Mutating a nanobody against the sulfur carrier protein ThiS

The target is the sulfur carrier protein ThiS from a Bacteroidales bacterium.

Target sequence: MKIKVNNREKIMPENISITELVKLLNYSDTVGIALALEQEVVPKSDWDKTFLKDGANITIIQATCGG

Starting nanobody, numbered sequentially along the chain: QVQLQESGGGLVQAGGSLRLSCAASGSSLSNYAAGWYRQAPGKEREFVAGIDSGGSTAYADSVKGRFTISRDNAKNTVYLQMNSLKPEDTAVYYCAVTRLSRGLDLLELLVRMLYWGQGTQVTVSS

Modelled complex:
Amino acid sequence: MKIKVNNREKIMPENISITELVKLLNYSDTVGIALALEQEVVPKSDWDKTFLKDGANITIIQATCGG
Amino acid sequence: QVQLQESGGGLVQAGGSLRLSCAASGSSLSNYAAGWYRQAPGKEREFVAGIDSGGSTAYADSVKGRFTISRDNAKNTVYLQMNSLKPEDTAVYYCAVTRLSRGLDLLELLVRMLYWGQGTQVTVSS
């Protein structure tokens, strides 16, 4: 399955959830992570039940808030 | 529709500083969150810094303490002050904005940018 992550193509197993994607991308700590699928925010509570299709466009960031 | 124009990129020695500007036209940014992103050849696009309409900020760990995002709503412009630059900061830097949305925090806004600039090259020599 071919997807885009942060404007770069990646090959992933078929039928993975967002939880599985985040693990495969080596995000060991999910604190400060936000993710959008096709320009729609997916809250962390929905990651386990959101499955990716071929051609999915994912934006993911990890950041610390505050100054 | 919002149009964004970046400026301030260029060649600089390691340890140096640059200030990037992102001037908006077509709409006031007062109800927008803004961010800076960068992409080097062969790499993913990377979040750098973001700011909401109230001035709350977020930074990638790789730039925290060295880079400062700010905004001037009277000039309809977003800035990125980059200090203590390193060769690994070399990239094309993109400004982007998205409209505020009830129920979304700053990080959630930063993953769904609507309008993007064309990018400005920053090159840091060793």
């Amino acid at each position: 399955m071919k997807i885009k992550v942060n404007n770069r193509e990646k090959i992933m197993p078929e039928n993975i959830s967002i939880t599985e994607l985040v693990k495969l991308l080596n995000y060991s700590d999910t604190v400060g992570i936000a993710l959008a699928l096709e320009q729609e925010v997916v809250p962390k509570s929905d990651w386990d039940k959101t499955f990716l299709k071929d051609g999915a466009n994912i934006t993911i960031i990890q950041a610390t808030c505050g100054g | 529709q919002v149009q964004l124009q970046e400026s301030g990129g260029g060649l600089v020695q390691a340890g140096g500083s640059l200030r990037l500007s992102c001037a908006a036209s077509g709409s006031s940014l007062s109800n927008y969150a803004a961010g800076w992103y960068r992409q080097a050849p062969g790499k993913e696009r990377e979040f750098v810094a973001g700011i909401d309409s109230g001035g709350s900020t977020a930074y990638a760990d790789s730039v925290k303490g060295r880079f400062t995002i700010s905004r001037d709503n009277a000039k309809n412009t977003v800035y990125l002050q980059m200090n203590s630059l390193k060769p690994e900061d070399t990239a094309v830097y993109y400004c982007a904005v998205t409209r505020l949305s009830r129920g979304l925090d700053l990080l959630e806004l930063l993953v769904r940018m609507l309008y993007w600039g064309q990018g400005t090259q920053v090159t840091v020599s060793s």

All structures and binding effects described here were predicted by computation, and none was measured.

The first mutant had serine in place of Thr57 in the nanobody's CDR2, and it ranked about level with the starting design. Thr57 had formed a backbone-to-backbone hydrogen bond with target Gly66, whereas serine only grazed Cys65 and Gly66. That bond apparently mattered little here, and the starting design remained the template, the best design so far and the base for each new mutant.

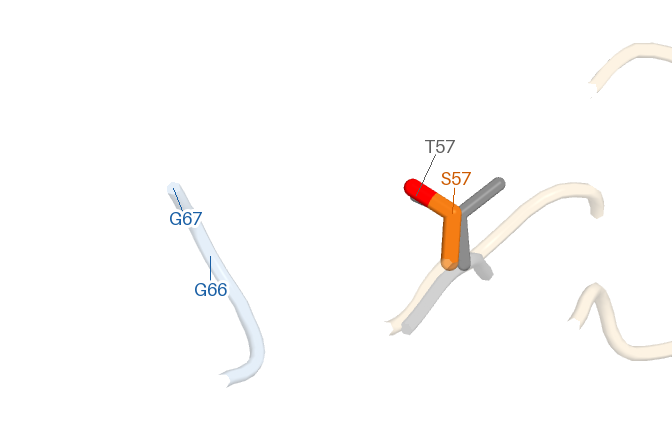
Serine in place of Thr57 near target Gly66 and Gly67, with the old side chain gray, the new one orange and target residues blue. Only one of the repeated predictions is pictured each time, with dashes for its possible hydrogen bonds; the text follows the consensus of the predictions, so the two can differ.

Valine in place of Ala58 and serine in place of Tyr59, both in CDR2, also left the ranking about unchanged. Valine extended alanine's contact with target Cys65 to Ala63 and Thr64, and serine kept the main-chain hydrogen bond to Thr64. However, the nanobody's Thr57 lost its bond to Gly66 and its Leu107 left Cys65, so gains and losses may have cancelled.

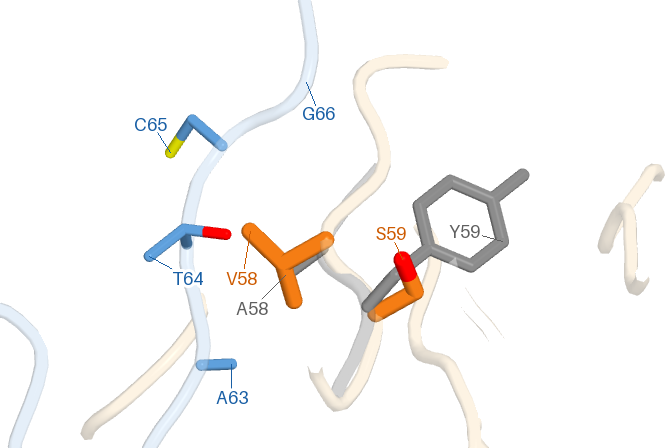
Valine in place of Ala58 and serine in place of Tyr59, with target Ala63 through Gly66.

With serine in place of Gly55 in CDR2 and glycine in place of Arg112 in CDR3, the nanobody ranked far worse. Neither residue at 55 held a steady contact. Arg112 had rested against target Val41, while glycine merely brushed target Gln39, and the framework's Gln39, Glu44 and Arg45 lost hydrogen bonds to target Asn6 and Asn7. Removing the long arginine side chain seemed the likelier cause, though it was not tested alone.

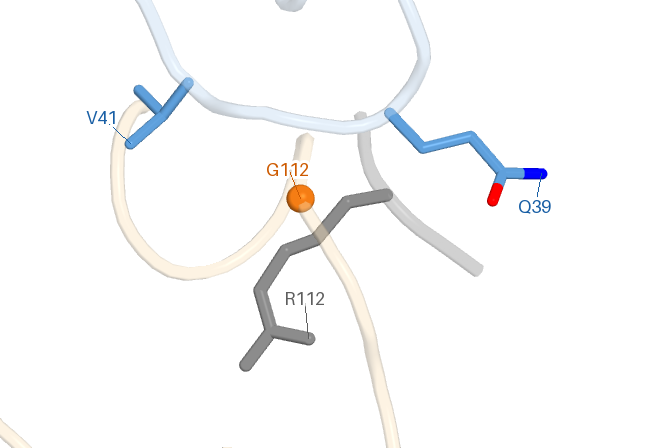
Glycine in place of Arg112, with target Gln39 and Val41.

A mutant carrying isoleucine in place of both Tyr59 in CDR2 and Leu107 in CDR3 outperformed the template in silico. Position 59 kept its backbone bond to target Thr64. Leu107 had touched target Gly32 and Cys65, and isoleucine added Ala34, Ile61 and Ala63. Its branched shape may have suited this nonpolar patch, but the two mutations were not separated. Both were carried into the new template.

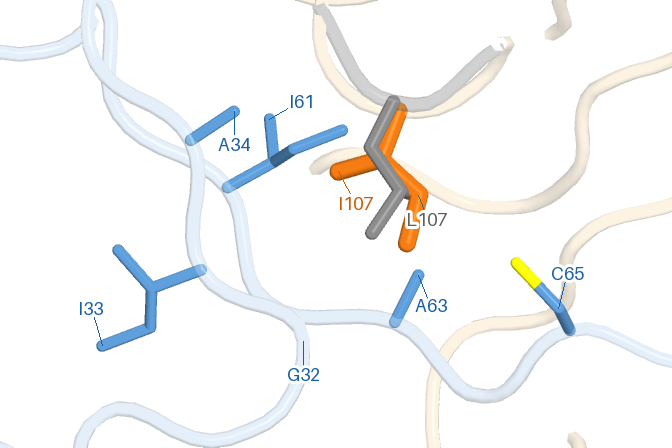
Isoleucine in place of Leu107, with target Gly32, Ile33, Ala34, Ile61, Ala63 and Cys65.

Glutamate in place of Thr57, together with tyrosine in place of Arg112, underperformed by a wide margin in silico. In this template Thr57 made two hydrogen bonds to the backbone of target Gly66, and glutamate kept only the main-chain one. Tyrosine lay against target Gln39 instead of Val41, and the nanobody's Met113 lost its backbone bond to that glutamine. Either the new negative charge or the missing arginine could have been responsible.

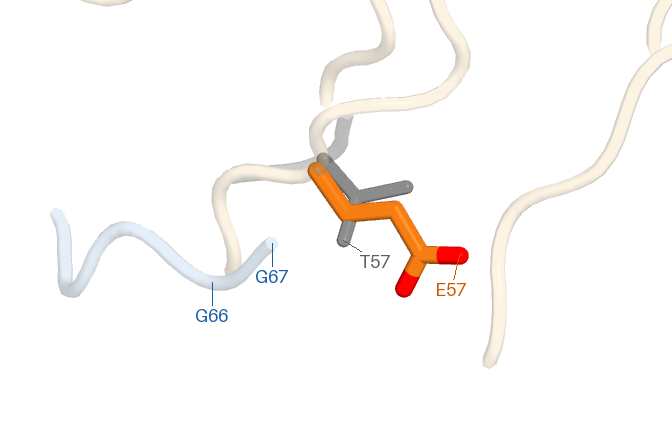
Glutamate in place of Thr57, with target Gly66 and Gly67.

Proline in place of Ile59 ranked worse than the template. The backbone bond to target Thr64 gave way to faint contact with Ala63 and Thr64, and the nanobody's Thr57 lost both bonds to Gly66. Tyrosine, serine and isoleucine had all supported the Thr64 bond. Proline has no amide hydrogen and restricts the backbone, which probably disrupted the pairing between CDR2 and the target's tail.

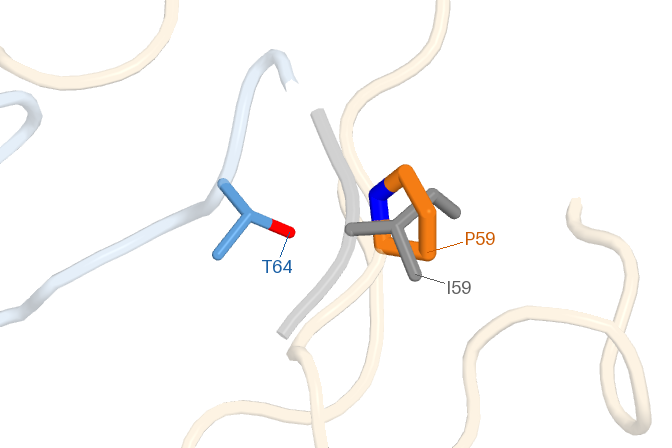
Proline in place of Ile59, with target Thr64.

The mutant with aspartate in place of Ala58 in CDR2 and tyrosine in place of Met113 in CDR3 ranked far worse. Ala58 had sat against target Cys65, and Met113's backbone had bonded to target Gln39. The mutant could not be placed reliably on the target, so its contacts offered no explanation. A charge beside Cys65 or a bulky ring at 113 might each have been hard to accommodate.

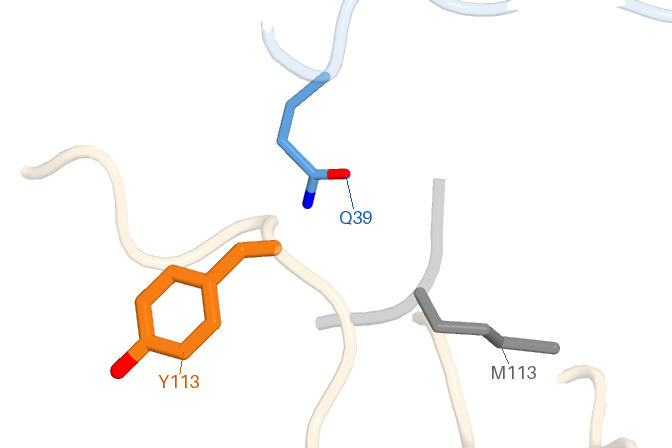
Tyrosine in place of Met113 near target Gln39, with the mutant laid onto the template's pose.

Leucine in place of Met113, on its own, underperformed the template in silico. The backbone bond to target Gln39 disappeared, and leucine found no lasting contact. The nanobody's Glu44 also lost its bond to target Asn6, and its Leu110 left target Ile61, which framework Tyr37 now touched. Since the original bond came from the main chain, leucine probably acted indirectly by shifting CDR3.

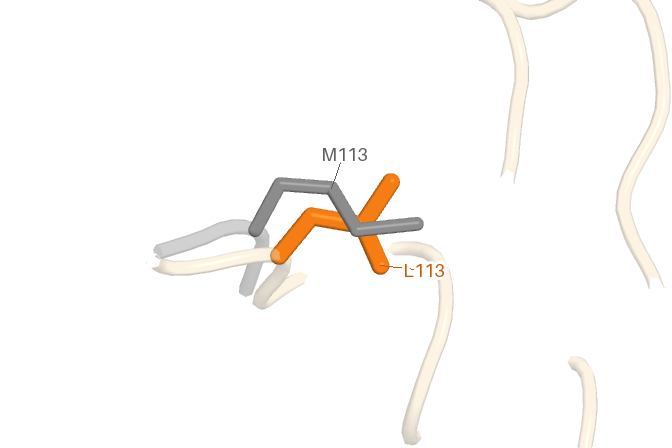
Leucine in place of Met113, with no target residue close enough to be drawn.

Two CDR3 mutations, proline in place of Ile107 and glutamine in place of Glu108, made little difference to the ranking. Glutamine lay against target Val41 as glutamate had, suggesting that the charge was dispensable. Proline kept only Cys65 from isoleucine's broad patch, and the nanobody's Thr57 lost one bond to Gly66. The contacts did not explain why these losses cost so little.

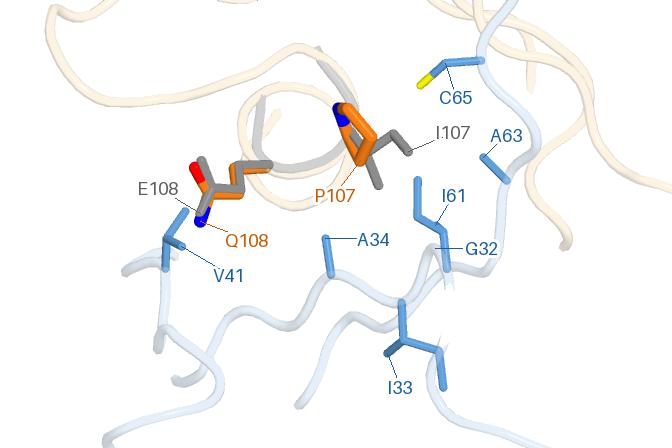
Proline in place of Ile107 and glutamine in place of Glu108, with target Gly32, Ile33, Ala34, Val41, Ile61, Ala63 and Cys65.

Glycine in place of Ile107 with alanine in place of Val111, also both in CDR3, ranked far worse. Val111 had covered target Ala34, Leu35, Ala36, Thr59, Ile60 and Ile61, but alanine reached only Ala34 and Ile61, and glycine hardly met those same residues. Shrinking both side chains likely left the hydrophobic face of the target's strands poorly covered. Glycine's flexibility may also have loosened the loop.

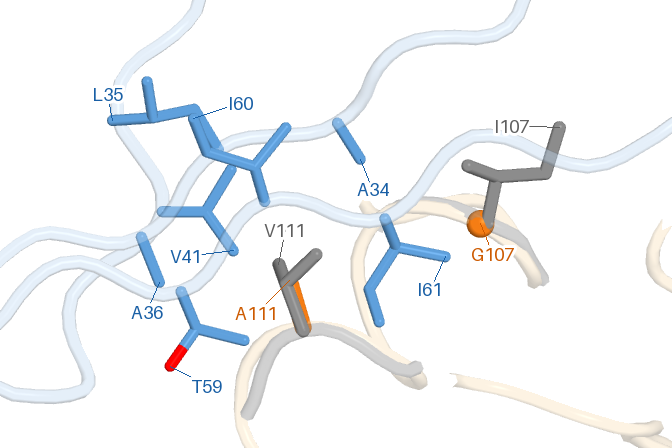
Glycine in place of Ile107 and alanine in place of Val111, with target Ala34, Leu35, Ala36, Val41, Thr59, Ile60 and Ile61.

Leucine in place of Thr57 ranked about even with the template. It kept the main-chain bond to target Gly66 and gave up threonine's additional bond, without gaining any packing. A hydroxyl therefore seemed unnecessary at this CDR2 position, and hydrophobicity alone brought no predicted benefit.

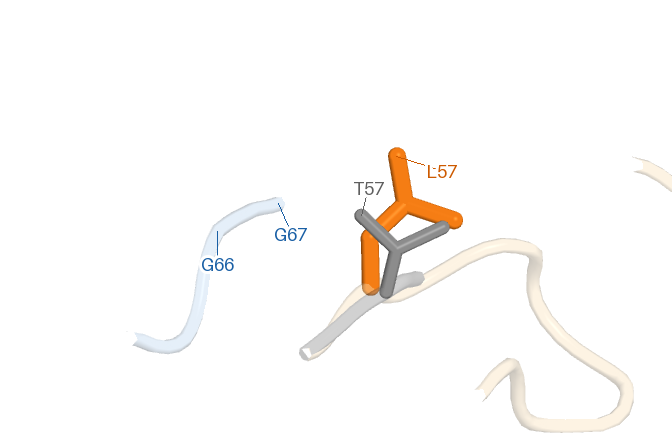
Leucine in place of Thr57, with target Gly66 and Gly67.

Tryptophan in place of Thr57 ranked better and became the template. Like leucine, it kept only the main-chain bond to target Gly66, but it also lay along Cys65, Gly66 and Gly67. Framework Lys64 gained contact with target Thr64, while the nanobody's Ile107 lost Ala63. Glycines leave the backbone exposed, and a broad, flat ring could plausibly cover it in a way that serine, threonine and leucine could not.

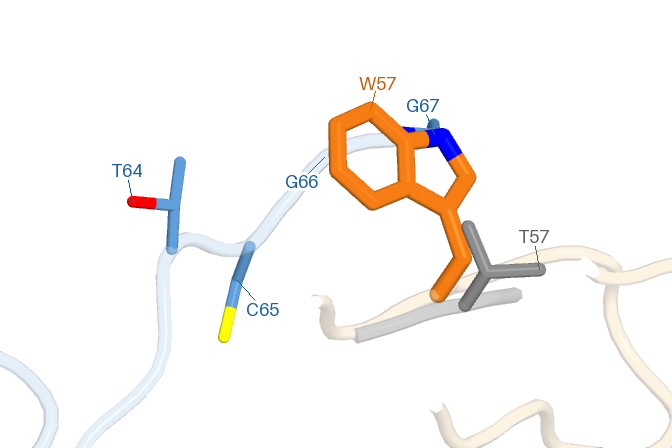
Tryptophan in place of Thr57, with target Thr64 through Gly67.

Aspartate in place of Leu114 in CDR3 neither outperformed nor underperformed the template appreciably in silico. Leucine had made no steady contact, and aspartate only skimmed target Gln39, as suited a position at the rim of the interface. The template kept its leucine.

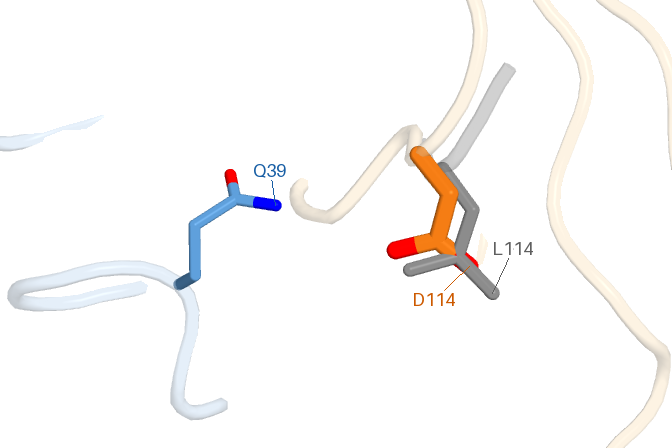
Aspartate in place of Leu114, with target Gln39.

The same aspartate in place of Leu114, now joined by tyrosine in place of Ile59, outperformed the template in silico. Aspartate again only skimmed target Gln39, and the restored tyrosine kept the backbone bond to Thr64. The nanobody's Trp57 gained contact with target Thr64, and its Ile107 with Ile33. Because aspartate alone had been neutral, the gain pointed to tyrosine or to the combination, perhaps through better seating of Trp57. Both mutations were carried forward.

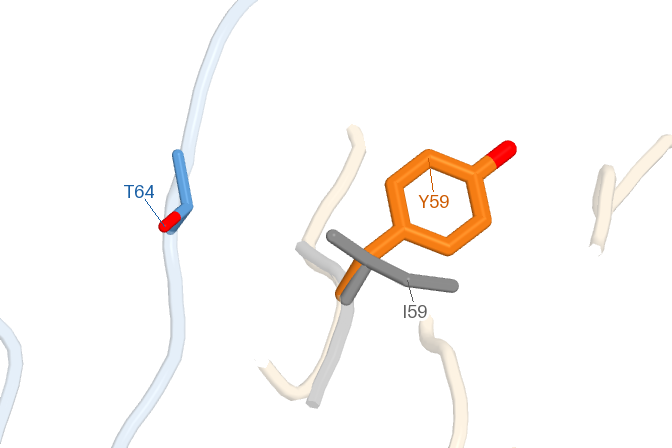
Tyrosine in place of Ile59, with target Thr64.

Serine in place of Val111 and proline in place of Met113, both in CDR3, produced a mutant that ranked about the same. Serine kept only target Ala34 from valine's patch, and the nanobody's Leu110 left Ile61. Proline preserved the backbone bond to target Gln39, unlike leucine earlier, and the nanobody's Arg112 gained a bond to that residue's backbone. This firmer hold on Gln39 may have offset the lost packing.

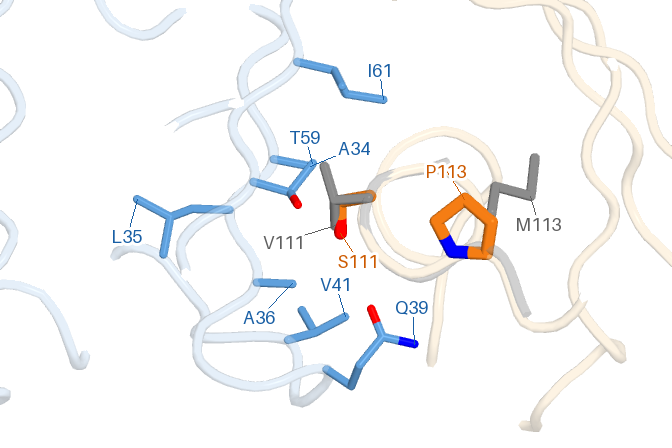
Serine in place of Val111 and proline in place of Met113, with target Ala34, Leu35, Ala36, Gln39, Val41, Thr59 and Ile61.

Pairing serine in place of Val111 with threonine in place of Trp57 gave a mutant that ranked far worse. Threonine held none of tryptophan's contacts along target Thr64 through Gly67, and serine reached only Ala34 and Ile61. The nanobody's Ile107 also slid from target Ile33 and Ala34 to Ala63. Serine had been tolerated alongside Trp57 and Pro113, so weakening both CDR2 and CDR3 without compensation was a plausible cause.

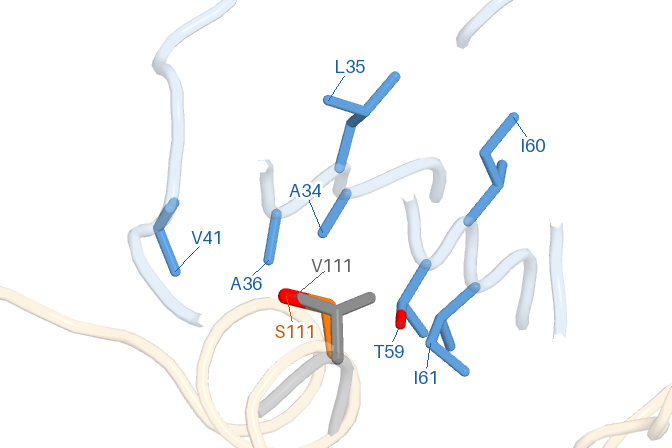
Serine in place of Val111, with target Ala34, Leu35, Ala36, Val41, Thr59, Ile60 and Ile61.

Histidine in place of Ala58 in CDR2 and isoleucine in place of Leu104 in CDR3 heavily underperformed the template in silico. Histidine pressed against target Ala63, Thr64 and Cys65, which alanine had only grazed, but the nanobody's Trp57 lost Thr64 and its Ile107 lost Cys65. Isoleucine also gave up leucine's contact with target Val41. Crowding at 58, the gap beside Val41, or both may have been responsible.

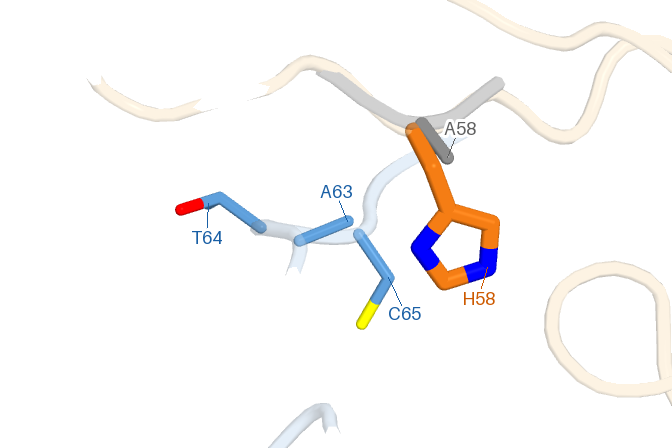
Histidine in place of Ala58, with target Ala63, Thr64 and Cys65.

The best design overall was the template with tryptophan in place of Thr57, isoleucine in place of Leu107 and aspartate in place of Leu114, with Tyr59 restored. It ranked far better than the starting nanobody, and its interface was predicted with confidence.

Final sequence: QVQLQESGGGLVQAGGSLRLSCAASGSSLSNYAAGWYRQAPGKEREFVAGIDSGGSWAYADSVKGRFTISRDNAKNTVYLQMNSLKPEDTAVYYCAVTRLSRGLDLIELLVRMDYWGQGTQVTVSS

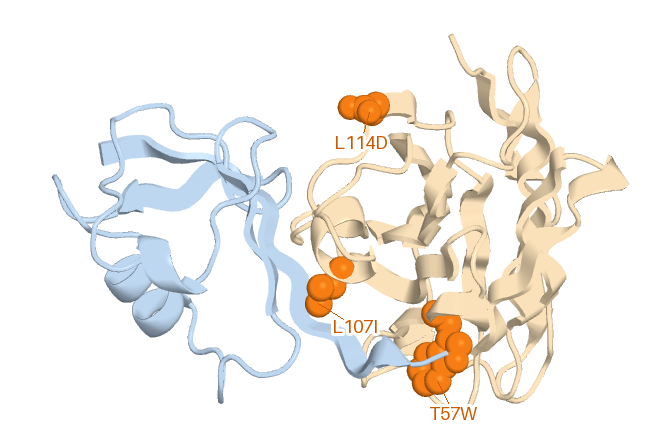
The whole final complex, with the target pale blue, the nanobody pale orange and the side chains that differ from the start as orange spheres.

For this target, the predictions favored a CDR2 that paired its backbone with target Thr64 and Gly66, using a large aromatic at 57, a small residue at 58 and tyrosine at 59. In CDR3, they favored branched hydrophobic residues at 107 and 111 over target Ala34 and Ile61, supported by Leu110. Leu104, Glu108 and Arg112 surrounded target Val41, and the backbone at 113 bonded to target Gln39, with methionine or proline. The framework, never mutated, contributed Phe47 against target Ile61 and Ala63, hydrogen bonds to Asn6, Asn7 and Arg8, and a salt bridge from Glu44 to Lys10.

The predictions disfavored proline at 59, leucine at 113, and shrinking 111 together with 57 or 107. Replacing Arg112 or Leu104, or putting aspartate or histidine at 58, also looked risky, although each was tried only alongside another mutation.